Side-chain changes in a minibinder against a Planctomycetota methicillin resistance protein

A helical phenylalanine stood out in the binding site on the target, a methicillin resistance protein from Planctomycetota. In the starting 73-residue minibinder, helices 1 and 3 both rested against it. All structures and binding effects described here were computed and would need confirming by experiment.

Target sequence: MAKRKPLGQVEMELLQAVERLQPVSVRALAEHLAETTGQARTTVLTMLERLRTKGYLSRKKIKNVNHYSTRVAMKDILPQLVADFVQRTLGGAVSPVVAYLQNKETLSREEIQELKALVNELESTDSQQDGGPEQ

Starting binder: SPSSSSRERRLGALFIALYIIAYKNGDPKAARTAARLLRDFLRSGGEAAPEIERLFKENFGSDFFRQFERDAQ

Here is the predicted structure of the unmutated complex.
Amino acid sequence: MAKRKPLGQVEMELLQAVERLQPVSVRALAEHLAETTGQARTTVLTMLERLRTKGYLSRKKIKNVNHYSTRVAMKDILPQLVADFVQRTLGGAVSPVVAYLQNKETLSREEIQELKALVNELESTDSQQDGGPEQ
Amino acid sequence: SPSSSSRERRLGALFIALYIIAYKNGDPKAARTAARLLRDFLRSGGEAAPEIERLFKENFGSDFFRQFERDAQ
């Protein structure tokens, strides 16, 4: 299956803002972002349409004004984001976390088991990389 | 840079990933546990903490960082 291109930081912020405010008009979103980031309304429209073309957003008219909503649930985006993040920052090396957790006296046994399950999931996500043998 | 700084950055990145995975799974107990682990690490991490915070926001956005802060209490 073809991998979706990584989202840049600005695109991620916009997607998150749409998810919070949806359904949201360009004007309402631009007003919100001007308070936090200072982005111009024309830049916001261009990015919304780019995200819509990429399949992240849907567009619907409400009272004859275009409104945007997320087409893809954030939970469906996160696995790819985590895989990309782990690959870039960790190179797949998760063993230091296990040792750290085993020596952390402030964590209960139940909490340690919860975190180890997450580590196992992280390792499974990383081990499904198709590019590994080429090195 | 010192080897302890590199180790701390890698541990911080791992703790970010654990939190995001717990959040994705819809497991609020695990998410709170991972969030508290990351927060405690950031509070003890000295000079590495601002770098780890930037890394979180750059890769997952400010909304997830604010949610992490809420989950960490």
């Amino acid at each position: 299956m073809a991998k979706r291109k990584p989202l840049g930081q600005v695109e991620m912020e916009l997607l998150q803002a749409v998810e919070r405010l949806q359904p949201v008009s360009v004007r309402a979103l631009a007003e919100h972002l001007a308070e936090t980031t200072g982005q111009a309304r024309t830049t916001v429209l261009t990015m919304l349409e780019r995200l819509r073309t990429k399949g992240y957003l849907s567009r619907k008219k409400i009272k004859n004004v275009n409104h945007y909503s997320t087409r893809v649930a954030m939970k469906d985006i996160l696995p790819q984001l985590v895989a990309d993040f782990v690959q870039r920052t960790l190179g797949g090396a998760v063993s230091p976390v296990v040792a750290y957790l085993q020596n952390k006296e402030t964590l209960s046994r139940e909490e340690i088991q919860e975190l180890k399950a997450l580590v196992n999931e992280l390792e499974s996500t990383d081990s499904q990389q198709d590019g590994g043998p080429e090195q | 840079s010192p080897s302890s700084s590199s180790r701390e950055r890698r541990l911080g990145a791992l703790f970010i990933a654990l939190y995001i995975i717990a959040y994705k799974n819809g497991d609020p107990k695990a998410a709170r546990t991972a969030a508290r682990l990351l927060r405690d690490f950031l509070r003890s991490g000295g000079e590495a903490a601002p770098e780890i915070e930037r890394l979180f926001k750059e890769n997952f956005g400010s909304d997830f960082f604010r949610q992490f802060e809420r989950d960490a209490q």

Each mutant was built on the best design so far and compared with it. All mutations were in the binder.

(1) N25S+N59F came out behind in the prediction. On helix 1, S25 lost the asparagine's hydrogen bond to target E121. On helix 3, F59 lay against target F85, R88 and T89 but could not hydrogen-bond to R88. Either polar loss may have mattered.

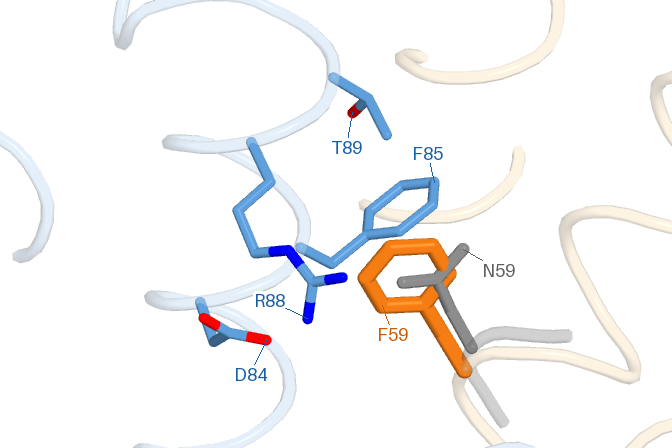
N59F, with the old side chain gray, the new one orange, and target D84, F85, R88 and T89 blue. In every panel, a dashed line is a polar contact in that particular model; only those that persist from model to model count as bonds in the text.

(2) K24L+F41Y was computed to be unfavorable. L24 on helix 1 still touched target L78 and P79 but gave up the salt bridge to E121, while either ring at position 41 only grazed target Y100. Elsewhere, binder L55 left target T89 and binder D63 left target Q16, so no single cause emerged.

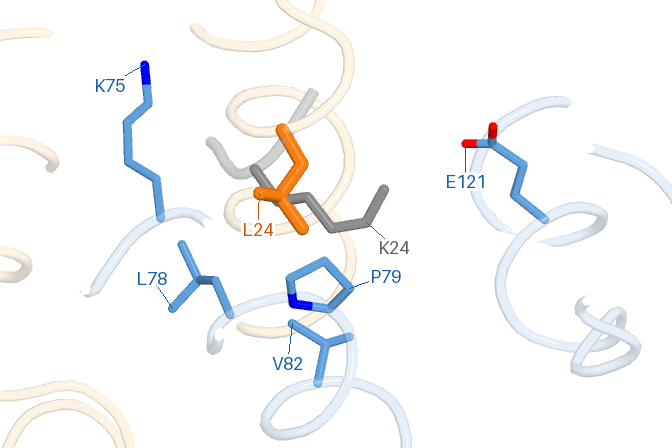
K24L near target L78, P79 and E121.

(3) L18I+K29F was expected to hurt badly, and no reliable complex was modelled. L18 on helix 1 had met target L118 and V119, and K29 on helix 2 had paired with target E110. Altered branching or the lost charge could have been responsible.

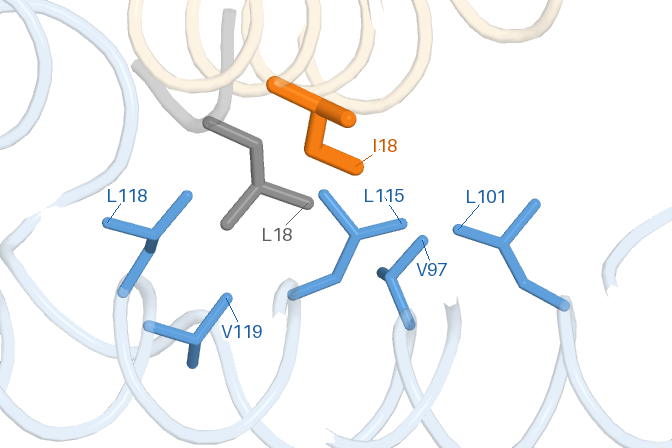
L18I among target L115, L118 and V119.

(4) R10F+L55W fell far behind in the prediction, leaving the binder's placement uncertain. R10 on helix 1 had leaned on target L90, and L55 on helix 3 on target F85 and T89. One or both aromatic replacements may have fitted poorly.

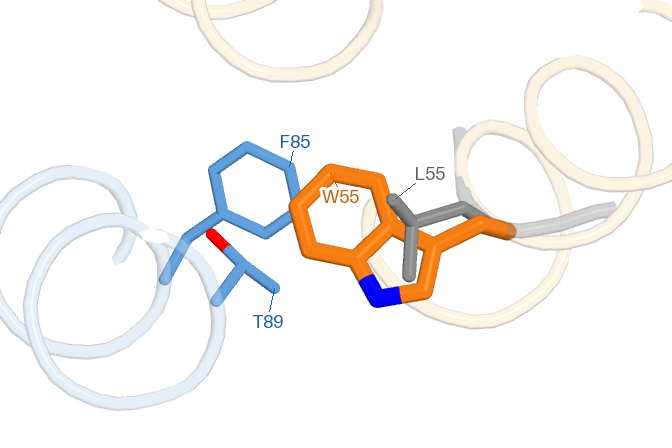
L55W overlaid on the earlier design's pose, beside target F85 and T89.

(5) L55Y was computed to be strongly unfavorable. This mutation alone left no dependable bound arrangement, suggesting that the space beside target F85 and T89 suited leucine better than a larger ring with a polar tip.

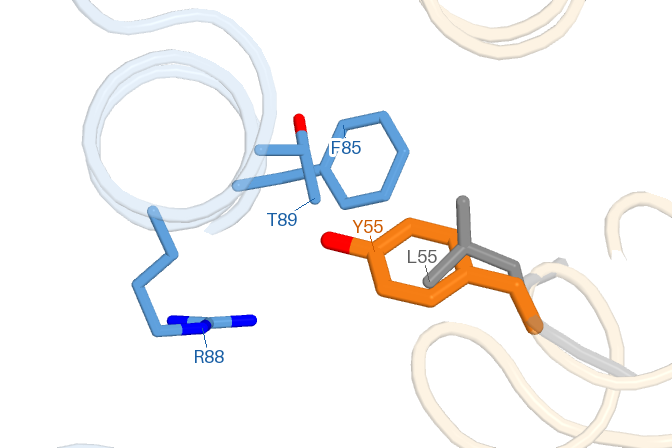
L55Y overlaid on the earlier design's pose, with target F85, R88 and T89.

(6) I20V+A22I was expected to hurt substantially. The shorter V20 kept target V82 but lost L78, and the bulkier I22 met target L107 instead of L118. Binder A17, L18 and I21 also shed contacts, which suggested that helix 1 sat less snugly.

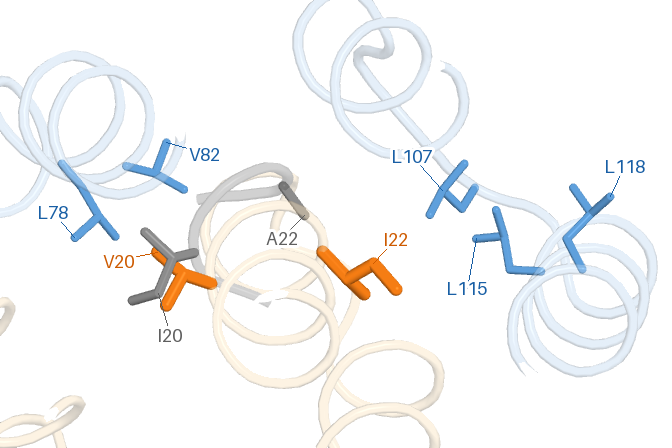
I20V+A22I with target L78, V82, L107 and L118.

(7) I16M+S62N came out far behind in the prediction and could not be placed with confidence. I16 on helix 1 had touched target F85, and S62 on helix 4 had hydrogen-bonded to target E13. These contacts did not reveal which mutation mattered.

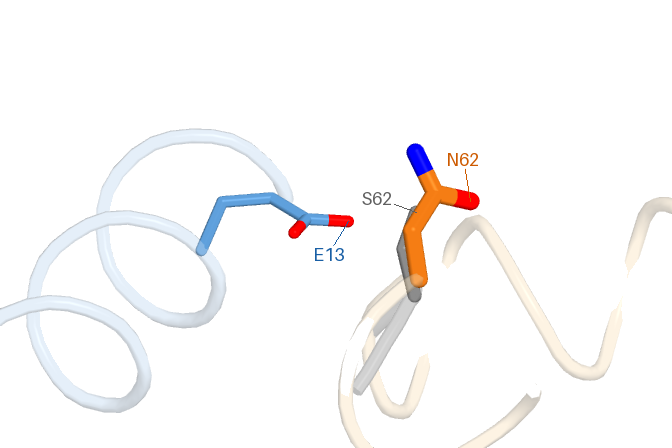
S62N overlaid on the earlier design's pose, next to target E13.

(8) K24A+N59D was computed to be favorable and became the best design so far. D59 stayed against target F85 and replaced the hydrogen bond to R88 with a salt bridge. A24 kept target L78 but lost P79 and the E121 salt bridge, and binder I21, L55 and D63 also gave up contacts. The new charge pair may have outweighed these losses, although neither mutation was tested alone.

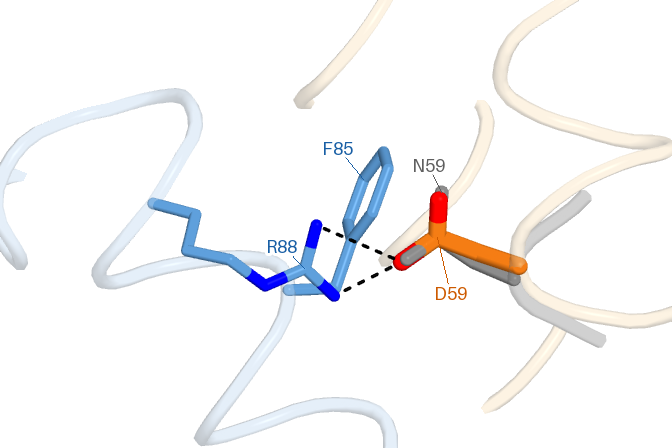
N59D beside target F85 and R88.

(9) L55Q+F60M was expected to hurt greatly and yielded no trustworthy complex. F60 on helix 3 had nestled against target L81, V82 and F85, whereas L55 by then only brushed F85 and T89. Removing the ring, adding a polar amide, or both probably suited this nonpolar patch poorly.

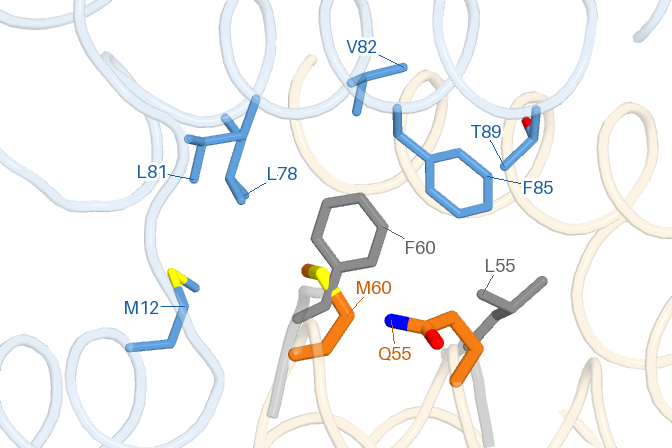
L55Q+F60M overlaid on the earlier design's pose, with target L81, V82, F85 and T89.

(10) I21A+D59N came out about level in the prediction and was not kept. A21 on helix 1 retained target L122 but lost P79, L118 and E121, and N59 returned to a hydrogen bond with target R88. Binder A17 and L18 also lost packing, so the contacts did not explain the tie.

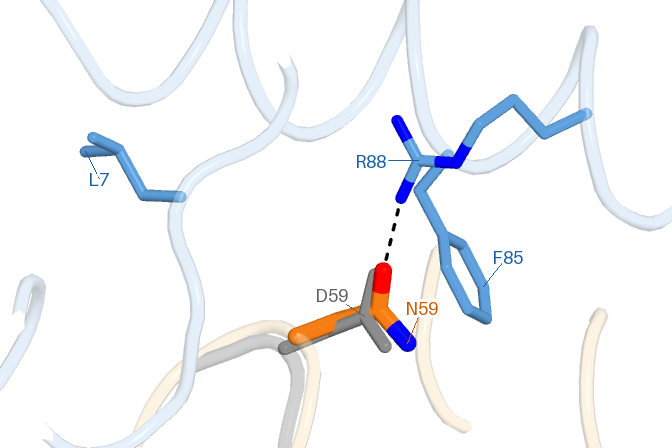
D59N beside target F85 and R88.

(11) S62R was expected to help and was carried forward. R62 preserved the backbone hydrogen bond to target E13 and lay against that residue, in place of the serine's additional hydrogen bond. A positive side chain beside a glutamate plausibly added electrostatic attraction.

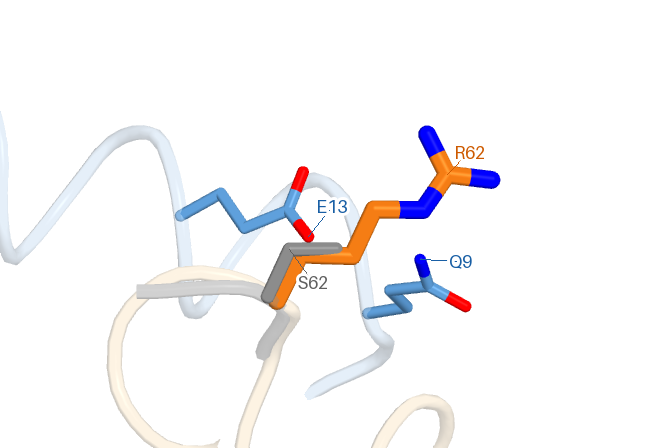
S62R near target Q9 and E13.

(12) L14H+L37F was computed to be highly unfavorable. On helix 1, L14 had reached target L90, V94 and V97, but H14 touched only L90. On helix 2, F37 lost the leucine's contact with target L115, and binder I21 also parted from target L118. Thinner nonpolar packing may have contributed.

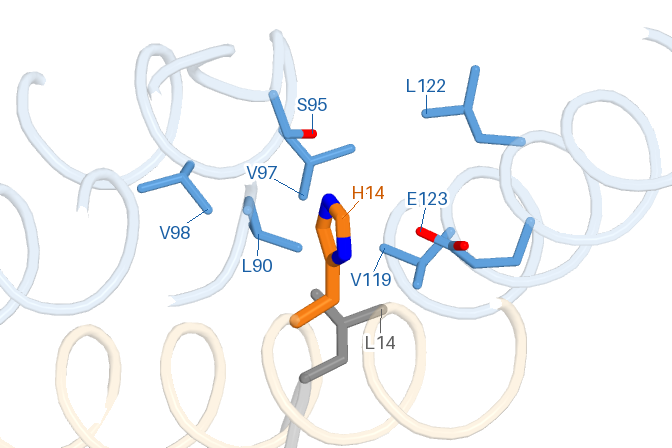
L14H among target L90, V97, V119 and L122.

(13) L14F+K29Y finished far behind in the prediction. F14 left target L90 and reached L101 and V119, while Y29 traded salt bridges with target E110 and E114 for packing. Binder L18 and L37 lost contacts, and binder D27 came near the like-charged target E114. Crowding by the phenylalanine and poorer charge matching were both possible causes.

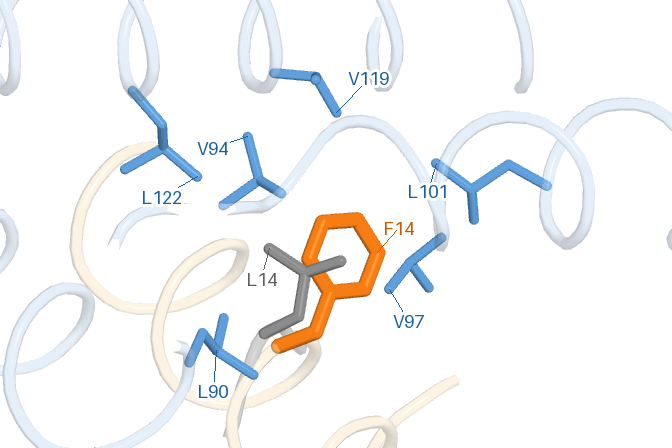
L14F among target V94, V97, L101 and V119.

(14) L14S+N25R came out ahead in the prediction, and both mutations were retained. R25 turned the hydrogen bond with target E121 into a salt bridge, whereas the small S14 touched only target V97. Binder I21 regained target V82, though binder L18, A22 and L37 lost contacts. The charge pair may have driven the gain, but its share could not be separated from the serine's.

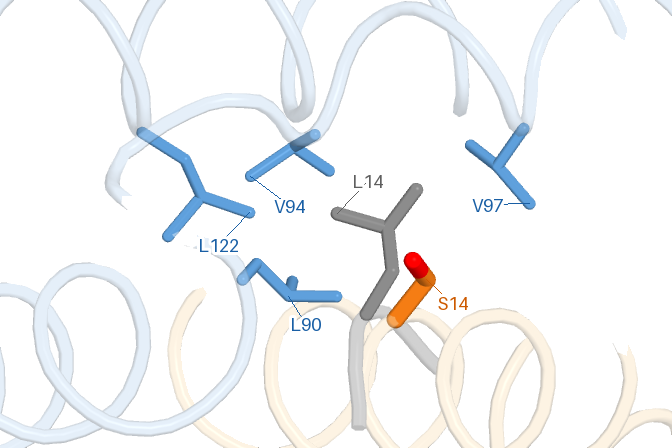
L14S with target L90, V94, V97 and L122.

(15) L18V+T33Y was expected to hurt severely. V18 kept target L118 but no longer reached V119, and binder I21 lost target V82. Y33 on helix 2 met target E111 and L115, as threonine had. Together with mutant 3, this hinted that position 18 disfavored beta-branched side chains, although both cases included another mutation.

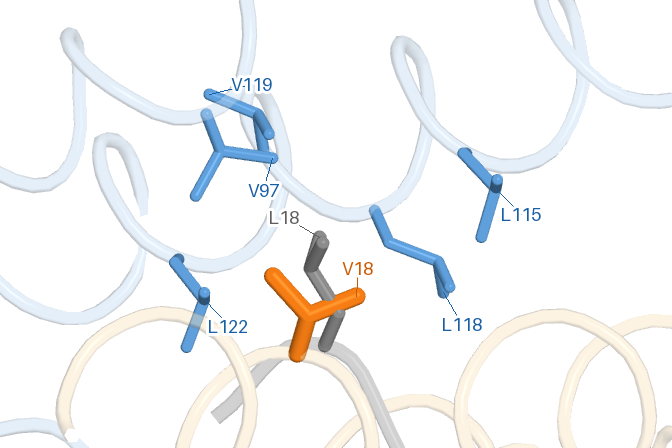
L18V among target L115, L118, V119 and L122.

(16) A17L was computed to be very unfavorable, with no convincing bound position. A17 on helix 1 had sat against target F85 and L122, where there was probably room for a methyl group but not for leucine.

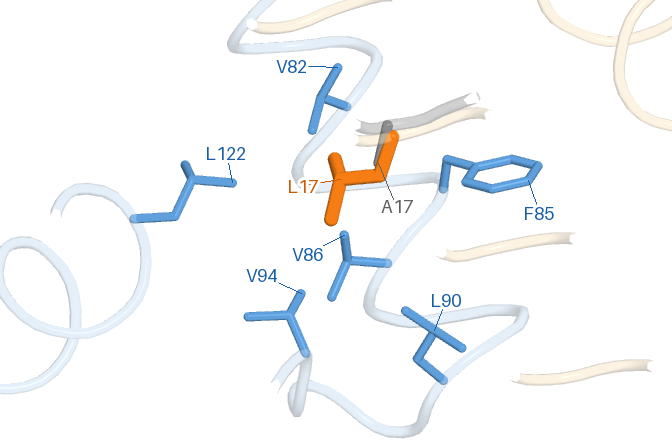
A17L surrounded by target V82, F85, V86 and L122.

(17) F64L was computed to be roughly neutral and was not adopted. L64 on helix 4 kept target L78 but lost M12, Q16 and M74. Binder F60 gained contact with target L78, perhaps compensating.

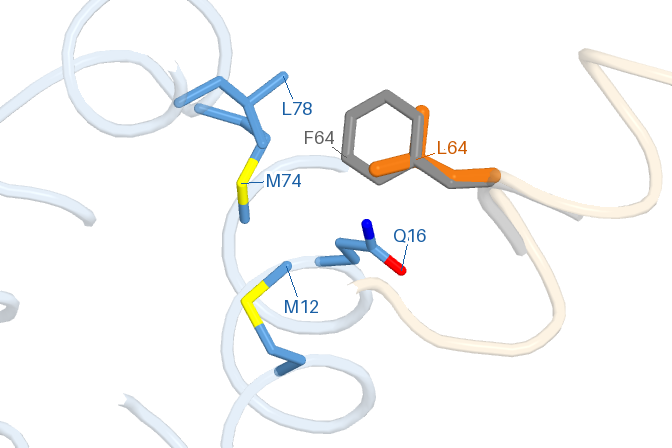
F64L with target M12, Q16, M74 and L78.

The best design overall was mutant 14, which carried L14S+K24A+N25R+N59D+S62R and came out far ahead of the start in the prediction. Its interface was modelled with confidence and included a salt bridge from binder R62 to target E13.

Final binder: SPSSSSRERRLGASFIALYIIAYARGDPKAARTAARLLRDFLRSGGEAAPEIERLFKEDFGRDFFRQFERDAQ

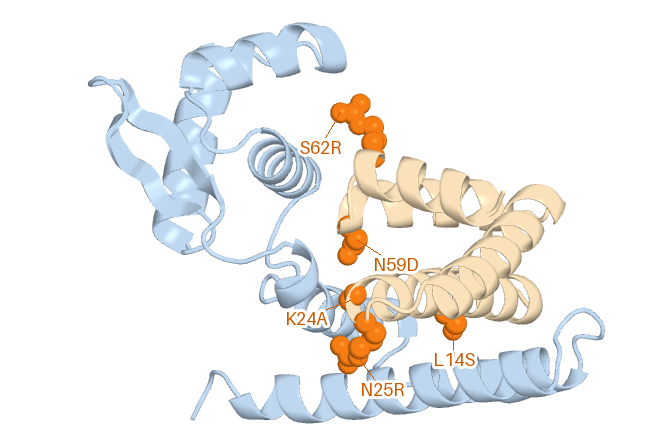
The final complex, with the target pale blue, the binder pale orange, and side chains that differ from the start as orange spheres.

Overall, the predictions favored a closely fitted nonpolar core around target F85, supplied by binder A13, I16, A17, L55 and F60. Binder L18, I20 and I21 extended it across target L78, V82, L118, V119 and L122. The clearest preferences, from single mutations, were alanine over leucine at binder position 17 and leucine over tyrosine at 55. Paired mutations suggested, less firmly, keeping binder L18, I20, A22 and F60. Smaller side chains were tolerated at 14, 21, 24 and 64, though only the last was tested alone.

Around this core, the predictions favored complementary charges: binder R62 facing target E13 and, within paired mutations, binder D59 facing target R88 and binder R25 facing target E121. They argued against adding bulk beside target F85 and against new aromatic side chains at the interface, since every mutant that introduced one came out behind.